# A minibinder's interface with polyketide cyclase

The starting design is an 86-residue minibinder that lays its second and third helices against a polyketide cyclase from Micrococcales.

Target sequence: MAATIWATRRSCRATGAAAPEVVWERYSTPTRWTQWAPHLTGVQASTPVIRAGTTGTVTALHVVRARFVVAEVDEAARSWSWTVRTGPVRLHLEHTVTGARDGGTSTGLSVEGPGLVVAAYLPIAARALQRLVTP

Starting binder: NEEVLGANSPEALEKSARKKAQLKVARYFARAAKAEFKEALENGEADDEGGRLKIFEEFKHLMQVIAPDMSEDEIRKIFDEADADQ

The two are predicted to dock like this:
Amino acid sequence: MAATIWATRRSCRATGAAAPEVVWERYSTPTRWTQWAPHLTGVQASTPVIRAGTTGTVTALHVVRARFVVAEVDEAARSWSWTVRTGPVRLHLEHTVTGARDGGTSTGLSVEGPGLVVAAYLPIAARALQRLVTP
Amino acid sequence: NEEVLGANSPEALEKSARKKAQLKVARYFARAAKAEFKEALENGEADDEGGRLKIFEEFKHLMQVIAPDMSEDEIRKIFDEADADQ
Repeated sequence: MAATIWATRRSCRATGAAAPEVVWERYSTPTRWTQWAPHLTGVQASTPVIRAGTTGTVTALHVVRARFVVAEVDEAARSWSWTVRTGPVRLHLEHTVTGARDGGTSTGLSVEGPGLVVAAYLPIAARALQRLVTP
Repeated sequence: NEEVLGANSPEALEKSARKKAQLKVARYFARAAKAEFKEALENGEADDEGGRLKIFEEFKHLMQVIAPDMSEDEIRKIFDEADADQ
């Protein structure tokens, strides 16, 4: 298959002391996103807990508005994915939550999209993930 | 810090704050673009002239999506002033 030269996939991971069920609640409850992801300055969602098909809007850095659709949510595996779009710019994000030793959490993020957008987003996301896994 | 506060109306202050936020975002993306270009040169994935033009066009198209009222002259100035290491 021909690779899209503008599509890139990058990943980051964070590990911290917050329990996996706490991290999962923070992911799965859109009104909580601004508490651990300070780059998000506004969030609206069609459901209070994410599920496949949940839609909404996020505002980043006060100026970038995006629509999102939650694609998959696996409660048992504690993984989920979503697509975020601003005009022709589209990102696909996949999140995982796993237990770490001593009751903490390791969370992973994989982002696919235009190379510049992914490169600019990933450092911001990495800082947010550190906050996410902090008790 | 050097925002001009010449107008007192709520509308003028809001417009000024929105522009300041927009410029901060544009500068951040410009630095990200310069960093991607620098990495591509180091990896042998781009040449100097062609790669710089390509990344500028990507930056410009992104700015036209997220900051549609920004002129091409302003976009170019922000890109030219950006430093990958900042």

On binder helix 2, Val25 meets target Leu61 and Val63, while Tyr28, Phe29 and Ala32 gather around target Ala120. Binder Glu36 forms a salt bridge with target Arg10. Helix 3 adds mostly nonpolar contacts through Leu62, Val65 and Ile66.

Every binding outcome here, like every structure, comes from prediction rather than measurement. All substitutions are in the binder, and each design is compared with the baseline, the best design so far.

## The two contact helices

Q: Would V25I make the binder worse or better at binding?

A: Worse, by prediction. The extra carbon at this helix 2 position keeps the packing with target Leu61 but not Val63, which binder Arg18 now meets. Isoleucine may fit less neatly in this setting.

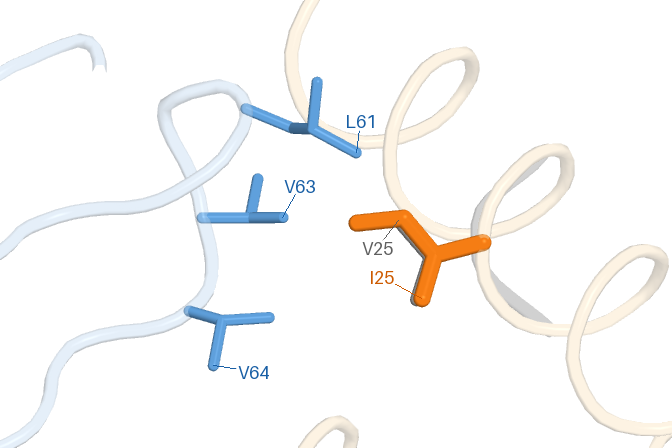
V25I is shown with the old side chain gray, the new one orange, and target Leu61, Val63 and Val64 blue. The close-ups each come from a single predicted structure, whose polar contacts are dashed; the discussion ignores those that don't recur across predictions.

Q: Would you keep or drop R18L/A32W/A33V?

A: Drop it; predicted binding suffers greatly. On helix 2, Arg18 grazes target Val63, while Ala32 and Ala33 rest on target Ala120 and Leu116. The variant has no reliable placement. Enlarging both alanines may crowd the interface, though no substitution is isolated.

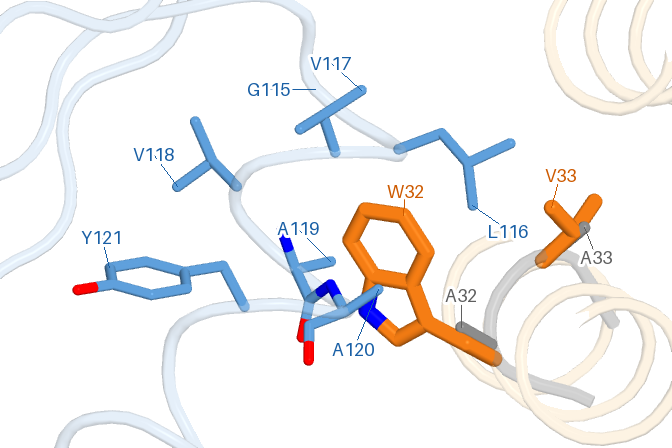
A32W/A33V is laid onto the earlier design's pose beside target Leu116, Ala119 and Ala120.

Q: Does Q22E/K54N/L62I weaken the interaction?

A: Yes, the modelled interaction weakens sharply. Binder position 22 still skims target Val63, position 54 still lacks a steady partner, and Ile62 keeps leucine's contacts with target Leu116 and Val117. Binder Val25 loses target Val63, but that hardly explains so large a decline.

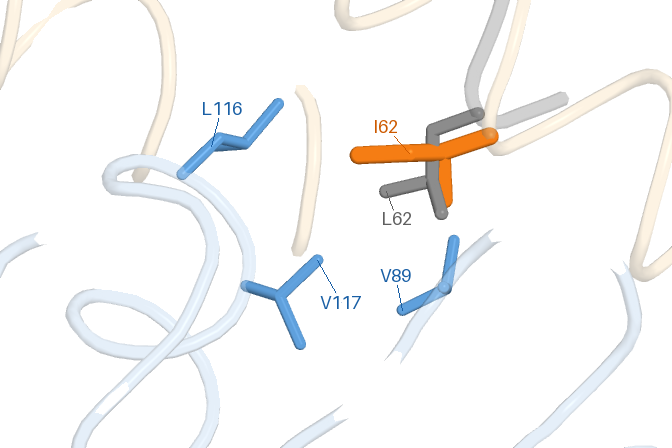
L62I appears with target Val89, Leu116 and Val117.

Q: Would you expect Y28A/L62A/V65S to loosen the binder's hold?

A: Yes, the computed hold loosens greatly, leaving no dependable pose. The binder gives up Tyr28's ring against target Ala120 and Ile124, Leu62's bulk against target Leu116 and Val117, and Val65's nonpolar surface against target Thr86, Pro88 and Val89. Lost hydrophobic packing is a plausible cause.

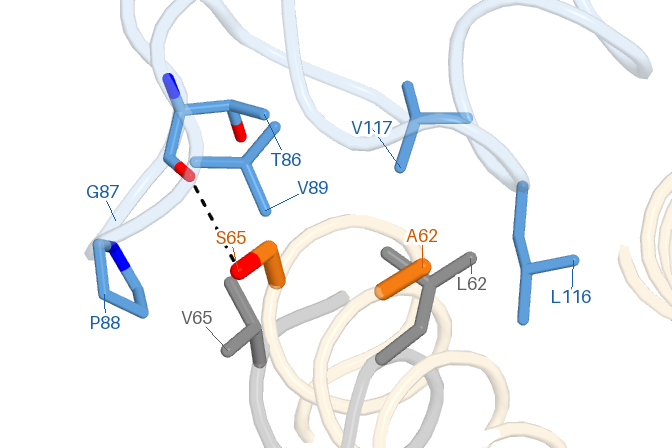
V65S and L62A are drawn with target Thr86, Pro88, Val89, Leu116 and Val117.

## Around target Ala120 and Arg10

Q: Does the Y28F design hold the target more tightly?

A: Seemingly not; its predicted grip is far looser. Binder Tyr28 both lies against target Ala120 and Ile124 and hydrogen-bonds to the Ala120 backbone. Phenylalanine lacks only the hydroxyl, yet the binder's placement becomes uncertain, suggesting that this bond helps anchor helix 2.

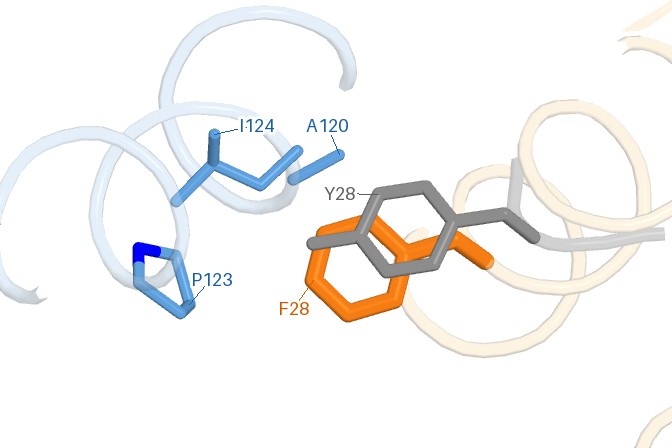
Y28F is shown beside target Ala120, Pro123 and Ile124.

Q: How does E36Q change binding?

A: It leaves predicted binding about as is. Neutral glutamine gives up the salt bridge to target Arg10 and the packing on Ala119, merely brushing target Gly115, Leu116 and Ala119. The charge pair may add little, as is common where water competes. The baseline keeps Glu36.

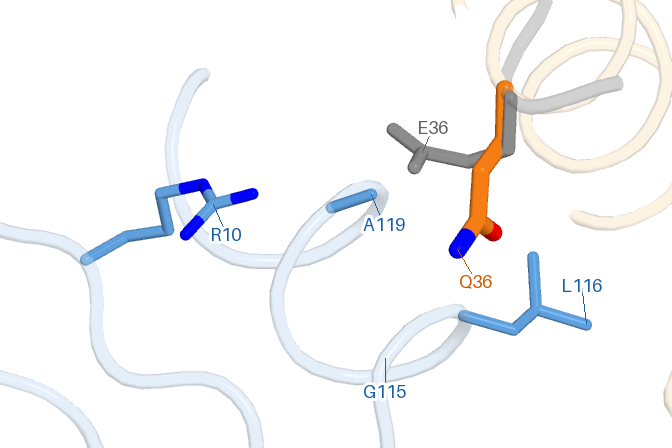
E36Q appears with target Arg10, Gly115, Leu116 and Ala119.

## The target's Trp6 loop and neighbouring surface

Q: Would K54Y make binding worse or better?

A: Worse, in the model. Lys54 on binder helix 3 has no steady target contact, whereas tyrosine reaches target Trp6. The added contact does not explain the decline.

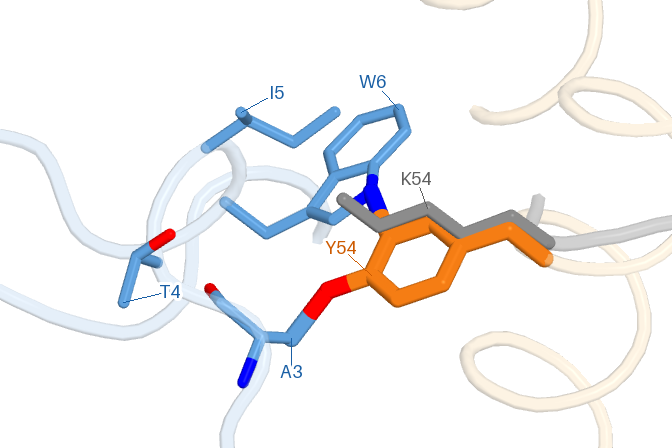
K54Y is drawn with target Ala3, Thr4, Ile5 and Trp6.

Q: Is A32P/E58Q/L62V one to keep or drop?

A: Drop it; expected binding suffers badly, and no clear pose emerges. In the baseline, these positions meet target Ala120, Trp6 and the Leu116–Val117 pair, respectively. Proline may distort helix 2 and valine shortens helix 3's reach, but the effects cannot be separated.

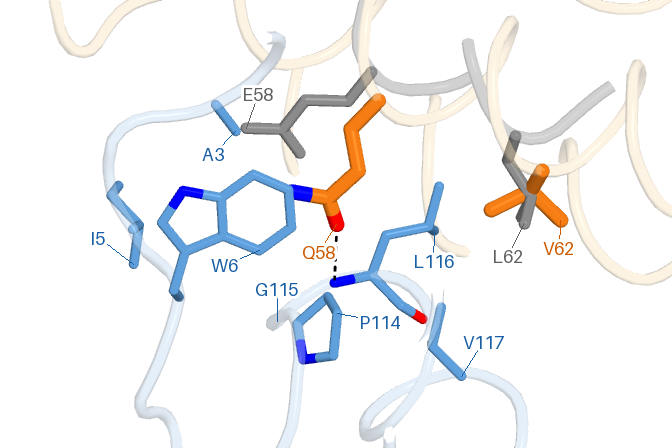
E58Q and L62V appear near target Trp6, Leu116 and Val117.

Q: Does A21R/E39A/F59A weaken the interaction?

A: Yes, severely, according to the prediction. The original residues only graze target Val63, Arg10 and Leu116, respectively, yet the variant cannot be placed reliably. Arginine might crowd the edge, or losing Phe59 might unsettle the binder's own packing.

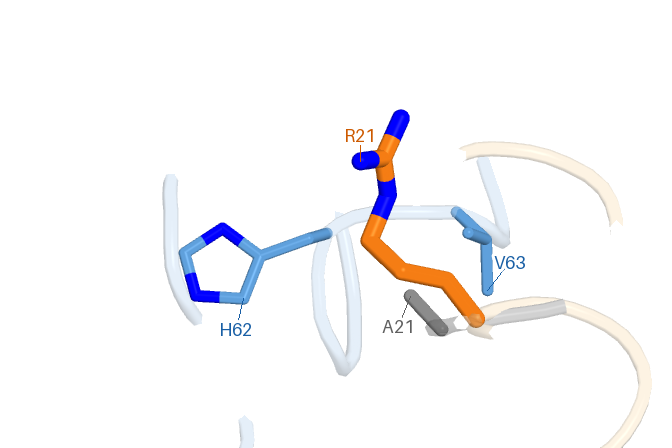
A21R is shown with target His62 and Val63.

Q: Would you expect Y28W/A32L/K54Y to loosen the hold?

A: Yes, the modelled hold is far looser and the pose uncertain. Two binder side chains facing target Ala120 grow, and Tyr28's hydroxyl disappears. Both changes could contribute, as could K54Y, which is unfavorable alone.

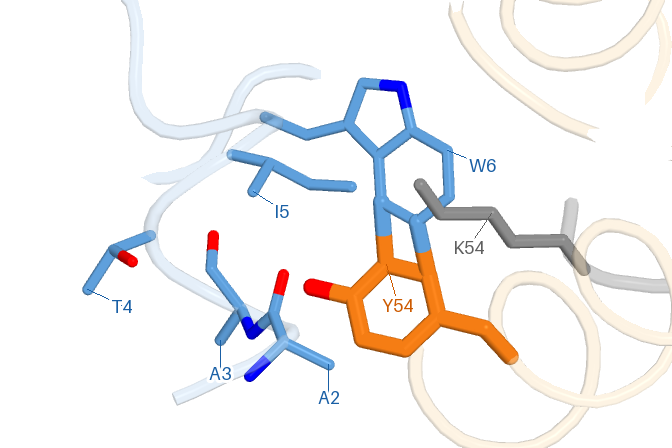
K54Y appears beside target Ala2 through Trp6.

## The target's Leu61 and Pro88 patches

Q: Does V25I/E39G/L62I hold the target more tightly?

A: Seemingly yes; predicted binding improves, and all three substitutions enter the baseline. Binder Ile25 keeps valine's contacts with target Leu61 and Val63, and binder Ile62 keeps leucine's with target Leu116 and Val117. Glycine gives up a faint contact with target Arg10. These contacts do not explain the gain, and since V25I alone does worse, credit stays with the combination.

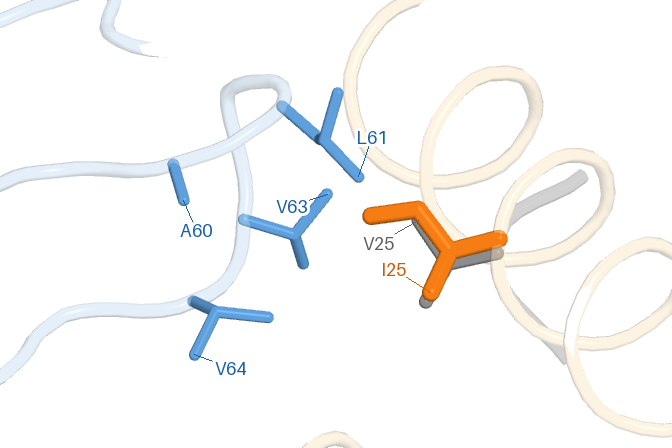
V25I is drawn with target Ala60, Leu61, Val63 and Val64.

Q: Briefly, what does H61T do to binding?

A: It erodes predicted binding. His61 on binder helix 3 has no steady partner. Threonine meets target Pro88, but binder Val65 loses both Pro88 and Val89 on the target, apparently a poor trade.

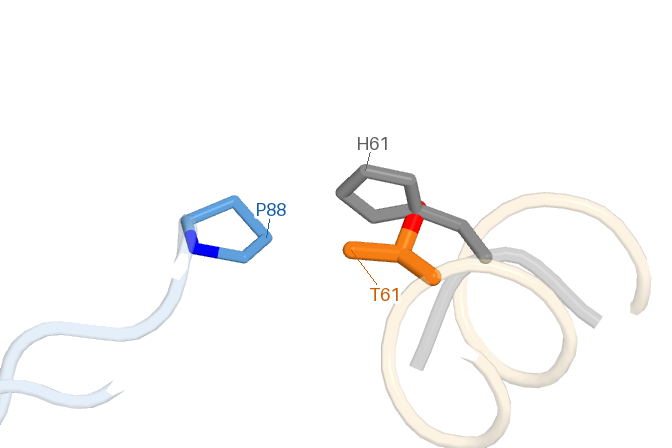
H61T is shown beside target Pro88.

## Along the target helix from Leu116 to Ile124

Q: Would F29L/F59W/I62F make the binder worse or better?

A: Far worse, by prediction, with no trustworthy pose. Binder Phe29 loses the ring that meets target Ala120, while positions 59 and 62 grow beside target Leu116. The side chains remain hydrophobic, so their shape may be the problem.

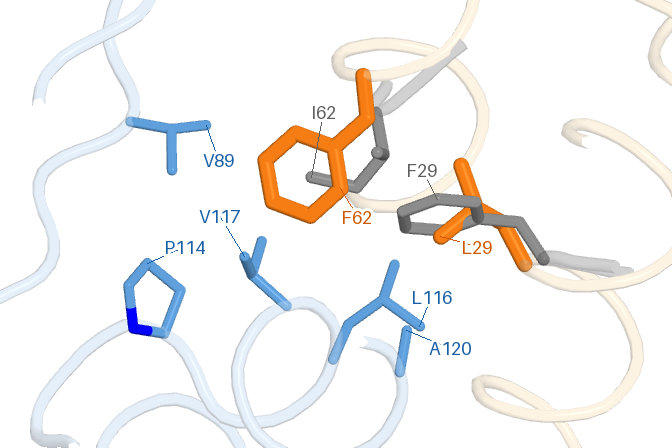
I62F and F29L appear with target Val89, Leu116, Val117 and Ala120.

Q: Would you keep or drop I25A/Y28L/E36L?

A: Drop it; computed binding suffers heavily, and the placement is unresolved. Helix 2 sheds bulk facing target Leu61 and Val63, the hydroxyl near target Ala120, and the charge paired with target Arg10. Given Y28F, losing tyrosine is a likely contributor.

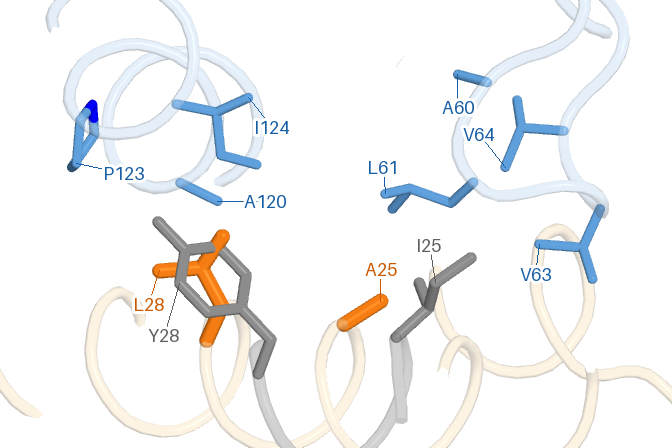
Y28L and I25A are drawn with target Leu61, Val63, Ala120 and Ile124.

Q: Does Y28N weaken the interaction?

A: Yes, the predicted interaction is much weaker. Asparagine loses the backbone hydrogen bond and only skims target Ala120 and Ile124. Binder Phe29, Ala32 and Ile55 gain contacts with target Val117, Ala119 and Trp6, respectively, without compensating. A polar group seems insufficient without tyrosine's reach and ring.

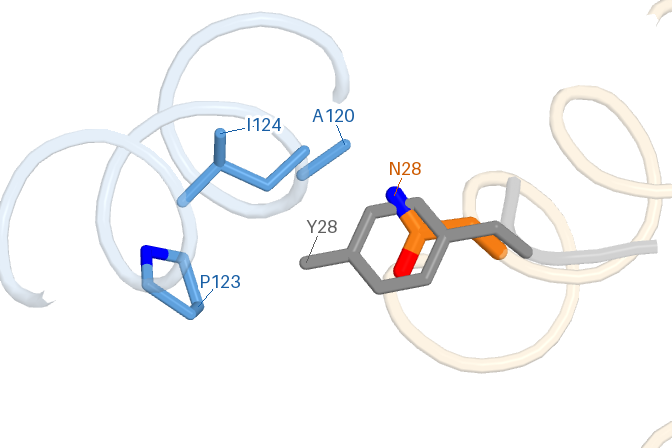
Y28N appears with target Ala120, Pro123 and Ile124.

Q: Would you expect R18P/E36K/I66T to loosen the hold?

A: Yes, it loosens greatly in the model, which finds no convincing pose. The original residues contact target Val63, Arg10 and Val64, respectively. Proline may disrupt helix 2, lysine may repel target Arg10, and threonine brings polarity to a nonpolar contact.

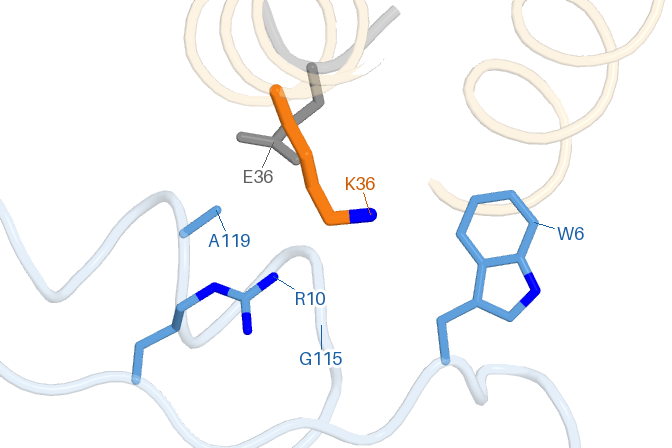
E36K is shown with target Trp6, Arg10, Gly115 and Ala119.

Q: Does I25G/F29Y/A33E grip the target more tightly?

A: Seemingly not; its predicted grip is much looser and its position unclear. Glycine removes the side chain facing target Leu61 and Val63, tyrosine adds a hydroxyl near target Ala120, and glutamate puts charge beside target Leu116. Each could suit this nonpolar surface poorly.

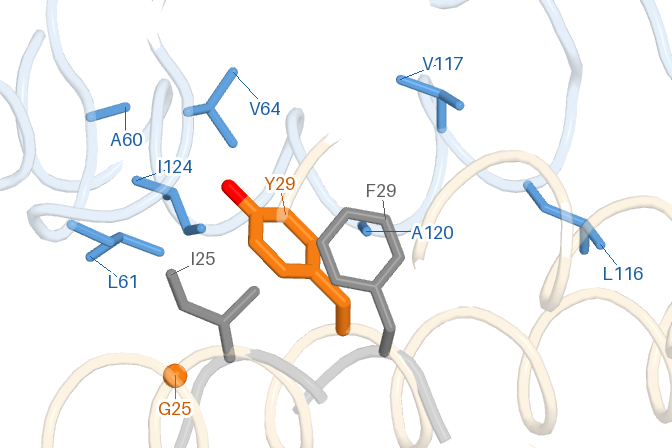
F29Y and I25G appear with target Leu61, Val64, Leu116 and Ala120.

Q: How does A32V change binding?

A: It boosts predicted binding and joins the baseline. Alanine on helix 2 meets only target Ala120, whereas valine also reaches target Leu116 and Ala119. Binder Phe29 gains target Leu116, and binder Glu58 gains target Ile5. Valine probably fills spare room against the target helix.

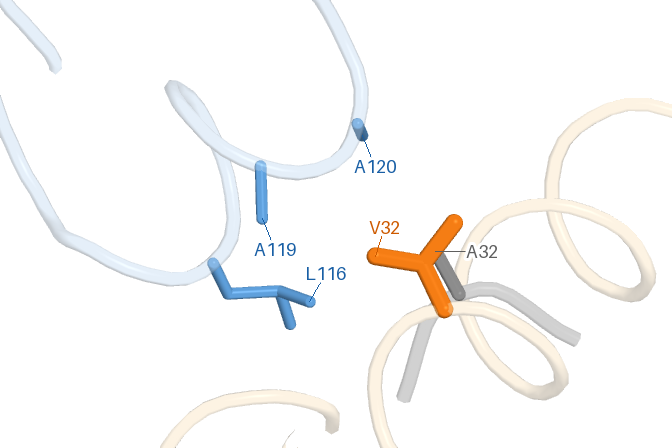
A32V is drawn with target Leu116, Ala119 and Ala120.

## The whole interface

The best design overall carries V25I/A32V/E39G/L62I. It is predicted to bind far better than the start, and its interface is modelled with confidence.

Final binder: NEEVLGANSPEALEKSARKKAQLKIARYFARVAKAEFKGALENGEADDEGGRLKIFEEFKHIMQVIAPDMSEDEIRKIFDEADADQ

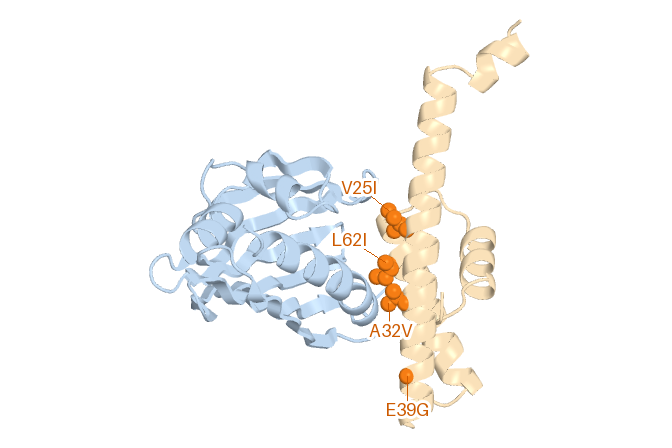
The final complex shows the target in pale blue and the binder in pale orange, with side chains that differ from the start as orange spheres.

The predictions favor a closely fitted nonpolar face with tyrosine at binder position 28, where it packs on the target helix and hydrogen-bonds to the backbone of target Ala120. Beside it they favor valine at 32, with Phe29 and a small Ala33 completing the cover over target Leu116 and Ala120.

Branched aliphatic side chains carry much of the rest: binder Ile25 on target Leu61 and Val63, Ile62 on target Val117, Val65 around target Pro88, and Ile66 on target Val64. The isoleucines at 25 and 62 are favored only as a set with Gly39. At binder position 36, glutamate and glutamine fare similarly.

The predictions argue most clearly against replacing Tyr28, and also against K54Y and H61T, despite their new contacts. Helical prolines, very bulky residues at 32 or 62, and added charge on the nonpolar face also look unfavorable, though that evidence comes only from combined substitutions.